Biochemist: The target is UPF0125 protein BUsg_244 from Buchnera aphidicola subsp. Schizaphis graminum: MNIIKVKVVYALPDIQYIKEVHIDSNSTVKDAILASNLLNTVKNIQFYKNNVGIYNKLVHLNENVKNGDRIEIYRNLIIDPKERRRKRSNICLKK

The starting antibody Fv, numbered sequentially along each chain, is: VH: QVQLVQSGAEVKKPGASVKVSCKAFGYNSTSYPIHWVRQAPGQGLEWVGWIYLKLGVTNYAQKFQGRVTMTRDTSISTAYMELSRLRSDDTAVYYCARAEDDYQALDIWGQGTMVTVSS VL: DIQMTQSPSSVSASVGDRVTIACRASESIEDFLNWYQQRPGKAPQLLIYAADNLESGVPSRFSGSGSGTDFTLTINSLQPEDFATYYCQQTFEPPTTFGGGTKLEIK

Computed backbone of the complex, before any changes:
């Protein structure tokens, strides 16, 4: 198993949070975000599948990360609540 | 079936510590955070914190920072919560619960562990 | 922190009644609102997630609605087993917070 480096980024209009994390090469997006400790650092931050991306593309939390990836947590995504709930139902089938 | 099974009731004196266990069955315990929620007799639900078992990453409610420690043993699919410097207002039922990813709903709960702190 | 206010704190109703329980957030939480049922002496159980989605196995007489700051839980045709305390929870921003609960008593 190899250790890789990724960045987890949360940007607000006036401030940007960037955390470099060192994680196992078979880690997921969820693993990287949790390892970044941003949930303990930023009071109003959270993540779900419709607010996380890599290179401007939305990604699933269970997707693997690669060395050098820049994982972006988006605040204030414009999304229809019905659409978010529909996608959530499809993910729940994997339980 | 998917379930969380907690350790048995504890009686402690003020100033002592208590460590409650929560064992996961029927699912991959490393894939989901475990939350700890307590309920004093006759009172509502109070969030204590969560632990992500895969990485051991924790998040604690400010009220408990410095007194609570959450740990895990992934080899036996078990989360632990230890609360130190106990006082009488820590008397409560302590629940562990699994959180799903997107809405972080607590979809599976342990049966609860009564912790009584009395002189 | 986002404060969750439930009303009423208790309600007394008869079997067959329609009961509505309110939950208000101190700021918008979009649809990140979950409802739990807790029967006496038991652990809470997830009832509704994402404001209006019934958890598997929950009777269809339960429904949720709302978004933003104002949410409701409705029980149509109340049954004896619905005697319980109901809690809302926001998961929009850390720390997650619960409402104070609404105790439903059968007349």
């Amino acid at each position: 198993m190899n250790i890789i480096k990724v960045k987890v980024v949360y940007a607000l209009p006036d401030i940007q949070y960037i955390k470099e994390v060192h994680i196992d090469s078979n880690s997921t997006v969820k693993d990287a975000i949790l390892a970044s400790n941003l949930l303990n650092t930023v009071k109003n931050i959270q993540f779900y599948k419709n607010n996380v991306g890599i290179y401007n593309k939305l990604v699933h939390l269970n997707e693997n990360v690669k060395n050098g990836d820049r994982i972006e947590i988006y605040r204030n995504l414009i999304i229809d609540p019905k659409e978010r709930r529909r996608k959530r139902s499809n993910i729940c089938l994997k339980k | 079936q998917v379930q969380l099974v907690q350790s048995g009731a504890e009686v402690k004196k003020p100033g002592a510590s208590v460590k409650v266990s929560c064992k996961a069955f029927g699912y991959n315990s490393t894939s989901y955070p475990i939350h700890w929620v307590r309920q004093a007799p006759g009172q509502g639900l109070e969030w204590v914190g969560w632990i992500y078992l895969k990485l051991g990453v924790t998040n604690y409610a400010q009220k408990f920072q410095g007194r609570v420690t959450m740990t895990r043993d992934t080899s036996i699919s078990t989360a632990y919560m230890e609360l130190s410097r106990l006082r009488s207002d820590d008397t409560a039922v302590y629940y562990c619960a699994r959180a799903e990813d997107d809405y972080q709903a607590l979809d599976i709960w342990g049966q609860g562990t009564m912790v009584t702190v009395s002189s | 922190d986002i404060q969750m206010t439930q009303s009423p704190s208790s309600v007394s109703a008869s079997v067959g009644d329609r009961v509505t329980i309110a939950c208000r957030a101190s700021e918008s939480i979009e649809d990140f609102l979950n409802w739990y049922q807790q029967r006496p002496g038991k652990a809470p159980q997830l009832l509704i997630y994402a404001a209006d989605n019934l958890e598997s196995g929950v009777p269809s007489r339960f429904s949720g609605s709302g978004s933003g700051t104002d949410f409701t839980l409705t029980i149509n045709s109340l049954q004896p087993e619905d005697f319980a305390t109901y809690y809302c929870q926001q998961t929009f921003e850390p720390p997650t917070t619960f409402g104070g609960g609404t105790k439903l008593e059968i007349k």

Structural biologist: All the structures and binding effects here are computed, not measured.

Biochemist: What does heavy-chain Y103E + light-chain T91Q do?

Structural biologist: Predicted binding is reduced, so the start remains the incumbent, our best design so far. The tyrosine only grazes target R88, and the threonine target Q46. The mutant has no reliable pose to explain the loss.

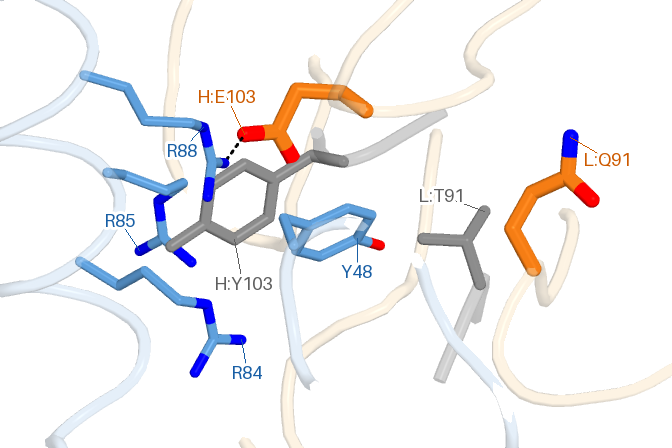
Heavy-chain Y103E + light-chain T91Q near target Y48 and R88, with old side chains gray, new ones orange and target residues blue. Here and below, any dashes link polar atoms that lie close in one sampled model; a bond that most other predictions lack is treated as absent in the text.

Biochemist: And heavy-chain K54Y + D101S with light-chain F32N?

Structural biologist: A large predicted loss. Salt bridges to target D31 and K30 disappear, along with the ring against target Y48. Any of these could matter, and the new pose is uncertain.

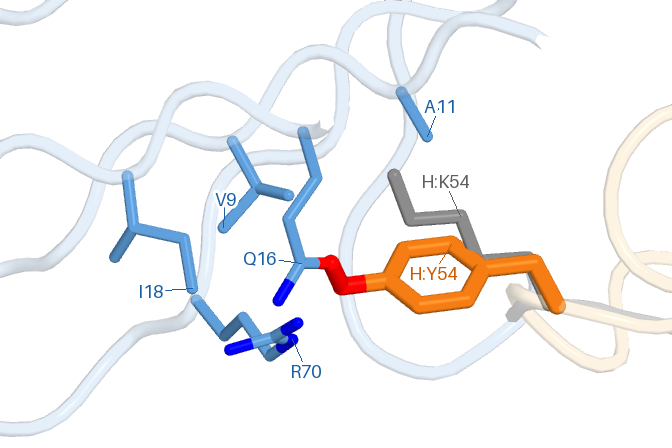
Heavy-chain K54Y near target Q16 and I18, with the old binder overlaid on the new pose.

Biochemist: Heavy-chain V57F?

Structural biologist: Predicted binding drops. Valine rests against target L34, where a ring may be too bulky, though its placement is unclear.

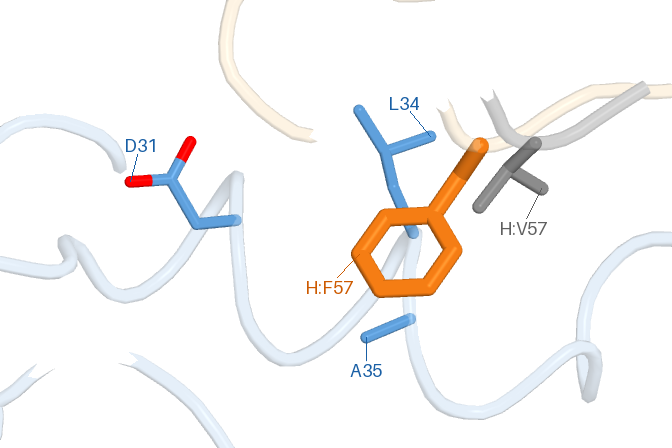
Heavy-chain V57F beside target L34 and A35.

Biochemist: What about heavy-chain S31E + Y52F with light-chain E30W?

Structural biologist: Predicted binding is greatly reduced, with no dependable pose. Serine's backbone bonds to target K30, tyrosine hydrogen-bonds to target D31, and the original glutamate pairs with target R84. Losing the last two bonds is a plausible cause.

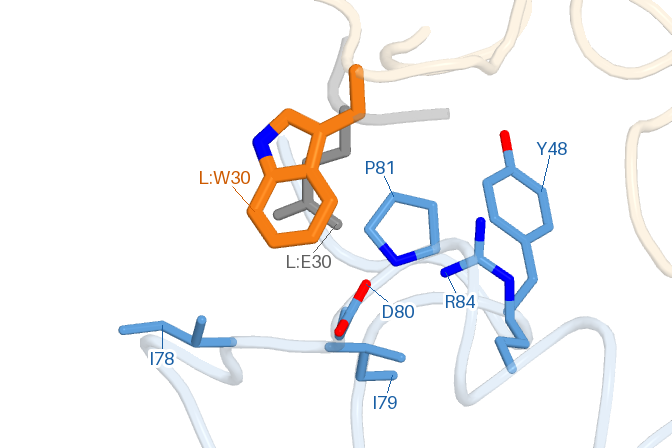
Light-chain E30W near target P81 and R84.

Biochemist: Heavy-chain D101S + Q104W?

Structural biologist: A predicted loss. Serine cannot keep the salt bridge to target K30, and tryptophan replaces a glutamine that merely brushes target F47. Neither can be placed confidently or blamed alone.

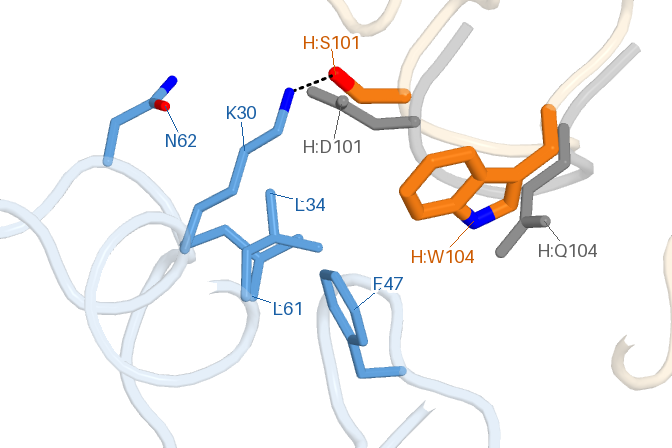
Heavy-chain D101S + Q104W near target K30 and F47.

Biochemist: Heavy-chain S31E + V57M?

Structural biologist: This reduces predicted binding. The pose is unsettled, so the backbone bond to target K30 may or may not survive. Methionine, like phenylalanine, might suit target L34 less well than compact valine.

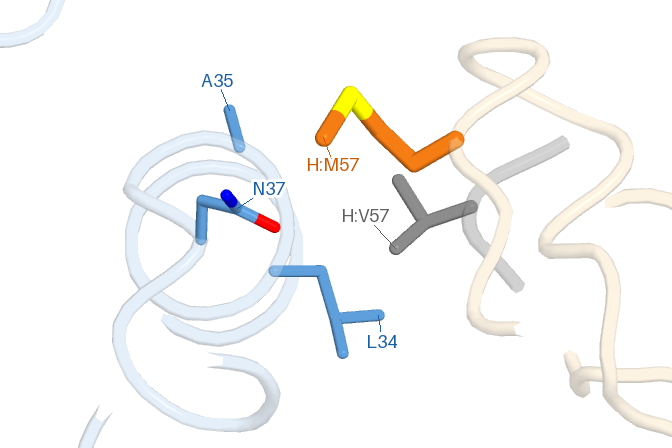
Heavy-chain V57M beside target L34 and A35.

Biochemist: How does heavy-chain D102N + light-chain E93S fare?

Structural biologist: Predicted binding is about unchanged, so neither is kept. Asparagine skims target Y48 as aspartate does, while light-chain position 93 moves from target N44 to K43. The shifted pose adds a salt bridge to target K43 but loses a hydrogen bond to target N40.

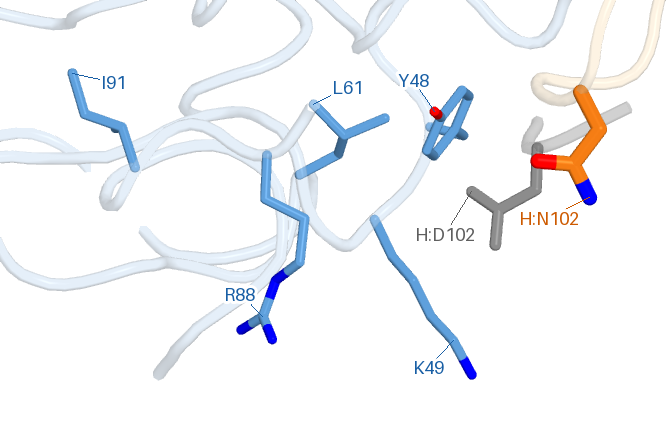
Heavy-chain D102N near target Y48 and K49.

Biochemist: Light-chain E30V?

Structural biologist: Predicted binding falls. Valine cannot form glutamate's salt bridge with target R84, suggesting that the charge helps in the starting pose. The mutant's own contacts are uncertain.

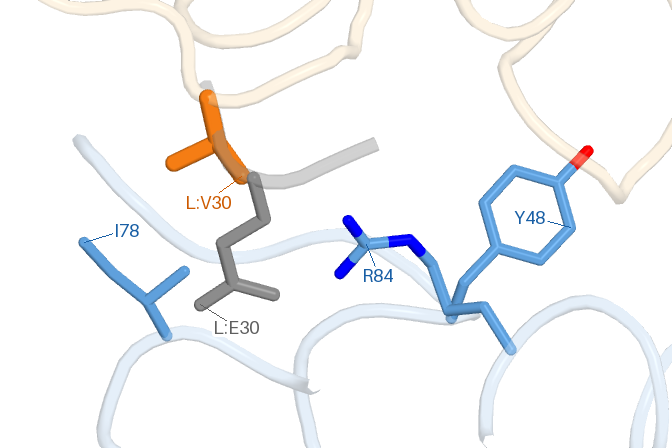
Light-chain E30V near target Y48 and R84.

Biochemist: Light-chain A50K + E93Y?

Structural biologist: No clear predicted gain or loss. Lysine reaches target L93 and K94 where alanine has no steady partner, and tyrosine keeps target N44 while adding I78. But the pose moves and light-chain F32 leaves target Y48, perhaps cancelling the benefit.

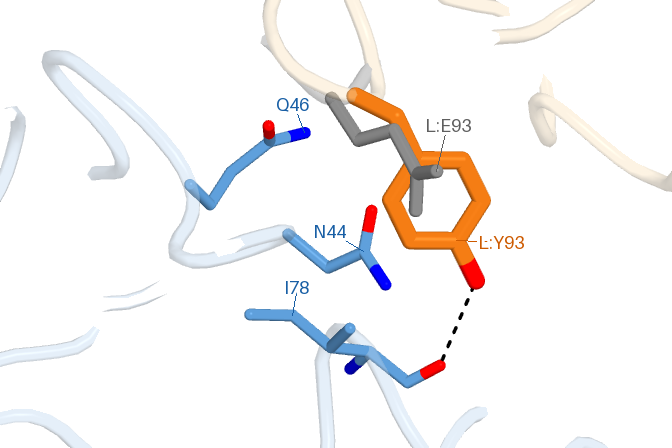
Light-chain E93Y near target N44 and I78, with the old binder overlaid on the new pose.

Biochemist: Heavy-chain E100P + light-chain D52N?

Structural biologist: Predicted binding is reduced. The glutamate hardly reaches target K95, the aspartate has no regular partner, and the new pose is unreliable, so contacts don't explain it.

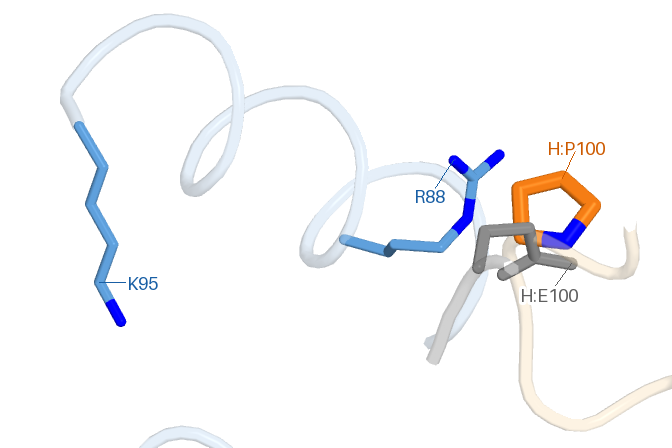
Heavy-chain E100P near target R88 and K95.

Biochemist: Heavy-chain K54R + Q104V with light-chain D31Q?

Structural biologist: A predicted loss, without a trustworthy pose. Of the old residues, only lysine is firmly engaged, pairing with target D31. Arginine keeps the charge with a different shape, but either other change could be responsible.

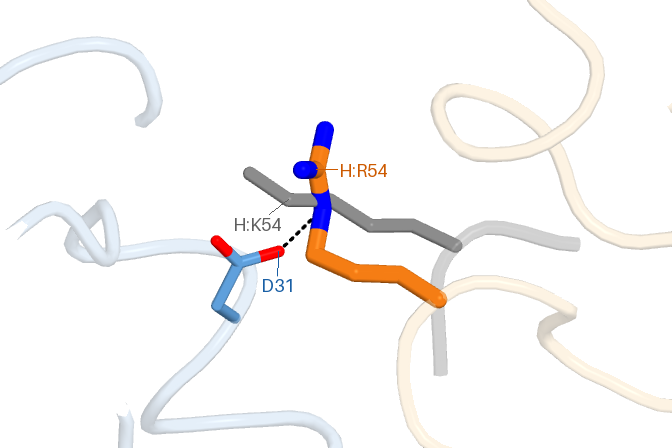
Heavy-chain K54R beside target D31.

Biochemist: Light-chain D52E?

Structural biologist: Predicted binding stays about level. The longer side chain finds target N90, where aspartate has no lasting contact. Meanwhile the pose shifts and sheds some packing on target K30, L34 and Y48.

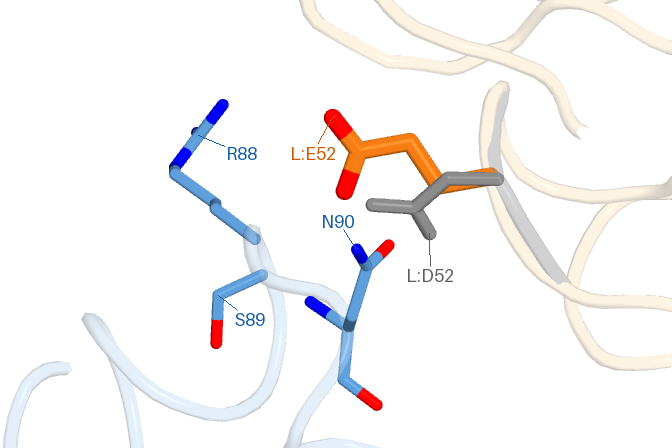
Light-chain D52E near target S89 and N90, with the old binder overlaid on the new pose.

Biochemist: Heavy-chain D101Q with light-chain A50S + N53Y?

Structural biologist: Predicted binding declines, and the pose is unresolved. Neither original light-chain residue holds the target, so the lost salt bridge to target K30 is the likeliest cause, though it isn't isolated.

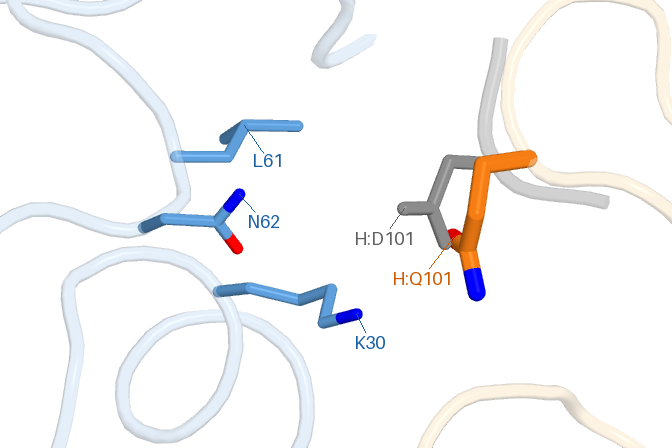
Heavy-chain D101Q near target K30 and L61.

Biochemist: Light-chain P94E?

Structural biologist: Predicted binding is essentially unchanged, and the start is still the incumbent. Both residues only graze the target around L39. A shift brings light-chain S28 onto target E83, to no evident advantage.

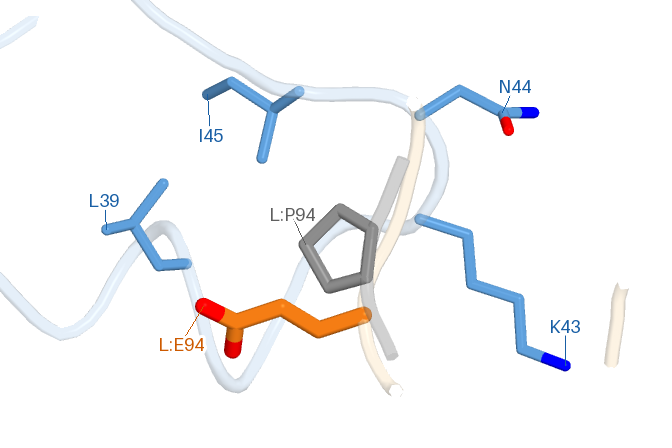
Light-chain P94E near target L39 and K43.

Biochemist: Light-chain F32W?

Structural biologist: A slight predicted gain makes this mutant the incumbent. Phenylalanine lies against target Q46 and Y48, whereas tryptophan covers Y48 and K49. The accompanying shift may help, bringing heavy-chain Q104 onto target Y48 and light-chain F92 onto target K49.

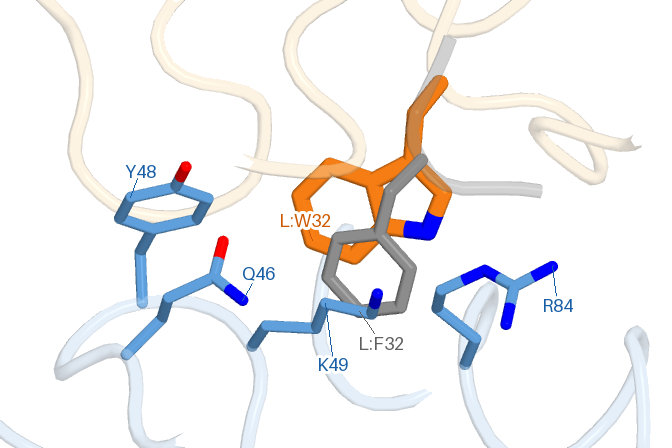
Light-chain F32W beside target Q46, Y48 and K49.

Biochemist: Heavy-chain S31T with light-chain W32F + F92Y?

Structural biologist: Predicted binding is improved, and all three carry forward. Threonine and tyrosine preserve backbone bonds to target K30 and K49, respectively. The restored phenylalanine keeps target Y48 and K49 and adds R84, while light-chain D31 and A50 engage target R85. No single change can take the credit.

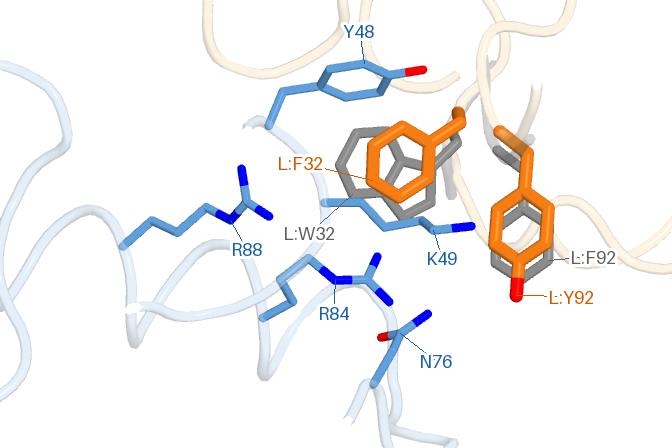
Light-chain W32F + F92Y near target Y48, K49 and R84.

Biochemist: Heavy-chain P33L + light-chain P94T?

Structural biologist: A large predicted gain, giving a new incumbent. Heavy-chain position 33 stays marginal, brushing target L34 instead of F47. Light-chain position 94 trades packing on target Q46 for packing and a backbone-to-backbone hydrogen bond with target K43. The heavy chain also picks up target L34, L39 and N40. Replacing proline frees the backbone and its amide, which may let the loops settle, but the two changes aren't separated.

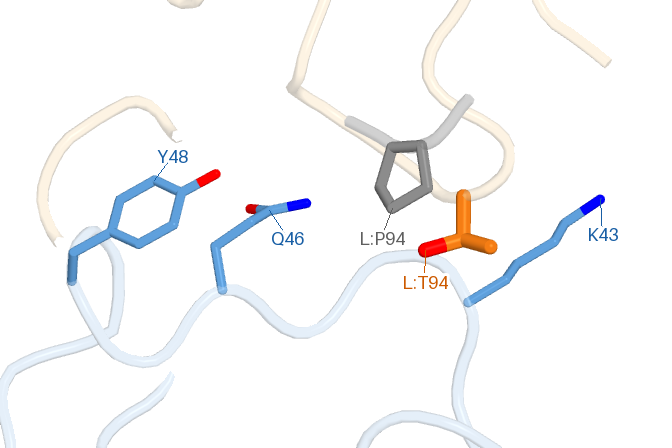
Light-chain P94T near target K43 and Q46.

Biochemist: Light-chain E30D + D31N?

Structural biologist: Predicted binding is roughly unchanged, so the incumbent stays. Light-chain E30 now scarcely reaches target R84, and aspartate forms a salt bridge there. Asparagine, however, gives up bridges to target R84 and R85, possibly an even trade.

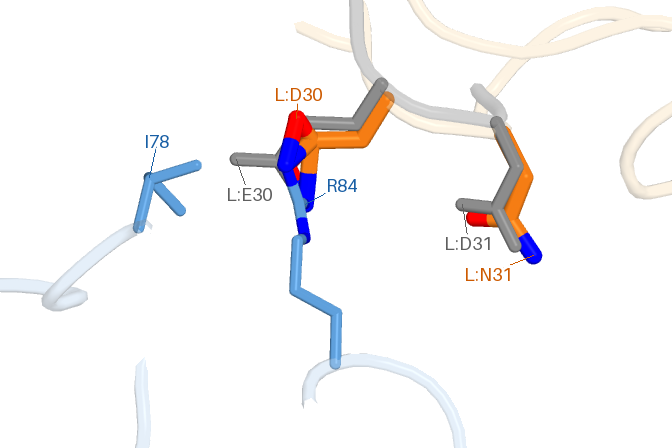
Light-chain E30D + D31N near target I78 and R84, with the old binder overlaid on the new pose.

Biochemist: And light-chain E30D alone?

Structural biologist: Predicted binding is probably reduced, and the change isn't kept. A glancing contact with target R84 again becomes a salt bridge, but the pose shifts and heavy-chain D102 and Y103 lose target R88, which may outweigh it.

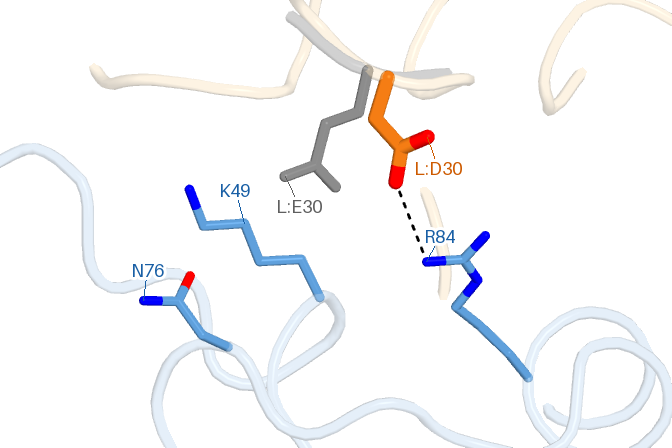
Light-chain E30D near target N76 and R84.

Biochemist: Which design is best overall?

Structural biologist: The one with heavy-chain S31T + P33L and light-chain F92Y + P94T. Its predicted binding is greatly improved over the start, with moderate confidence in the interface: VH: QVQLVQSGAEVKKPGASVKVSCKAFGYNSTTYLIHWVRQAPGQGLEWVGWIYLKLGVTNYAQKFQGRVTMTRDTSISTAYMELSRLRSDDTAVYYCARAEDDYQALDIWGQGTMVTVSS VL: DIQMTQSPSSVSASVGDRVTIACRASESIEDFLNWYQQRPGKAPQLLIYAADNLESGVPSRFSGSGSGTDFTLTINSLQPEDFATYYCQQTYETPTTFGGGTKLEIK

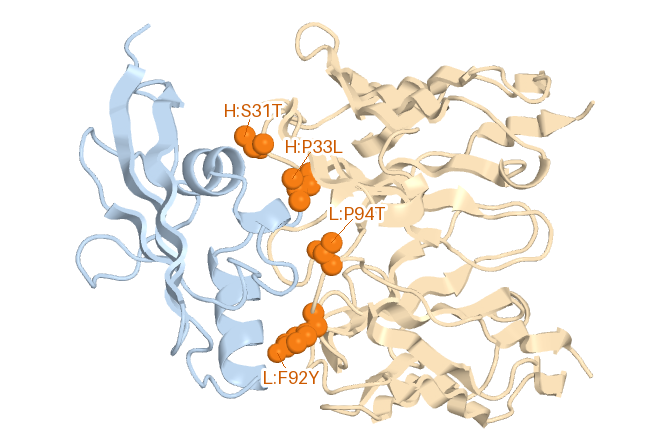
The final complex, with the target pale blue, the binder pale orange and side chains that differ from the start as orange spheres.

Biochemist: So what does this target want from a binder?

Structural biologist: The predictions favor complementary charges around hydrophobic packing. Heavy-chain D101 and K54 pair with target K30 and D31, and heavy-chain Y52 hydrogen-bonds to that aspartate. Aromatic heavy-chain W50 and Y52, with aliphatic L55 and V57, cover target L34, A35 and L39, while polar heavy-chain N59 holds target N40.

Target R84, R85 and R88 suit acidic partners, namely light-chain D31 and D52 and heavy-chain D102. Target Y48 and K49 take an aromatic ring at light-chain position 32, and the backbone of light-chain T91, Y92 and T94 bonds to target Y48, Q46 and K43.

The predictions also favor leucine at heavy-chain 33 together with threonine at light-chain 94 over the two prolines. They disfavor bulk at heavy-chain 57, hydrophobic residues at light-chain 30, and combinations that replace heavy-chain K54 or D101. Added contacts tend to bring no predicted gain when the pose gives up others to make them.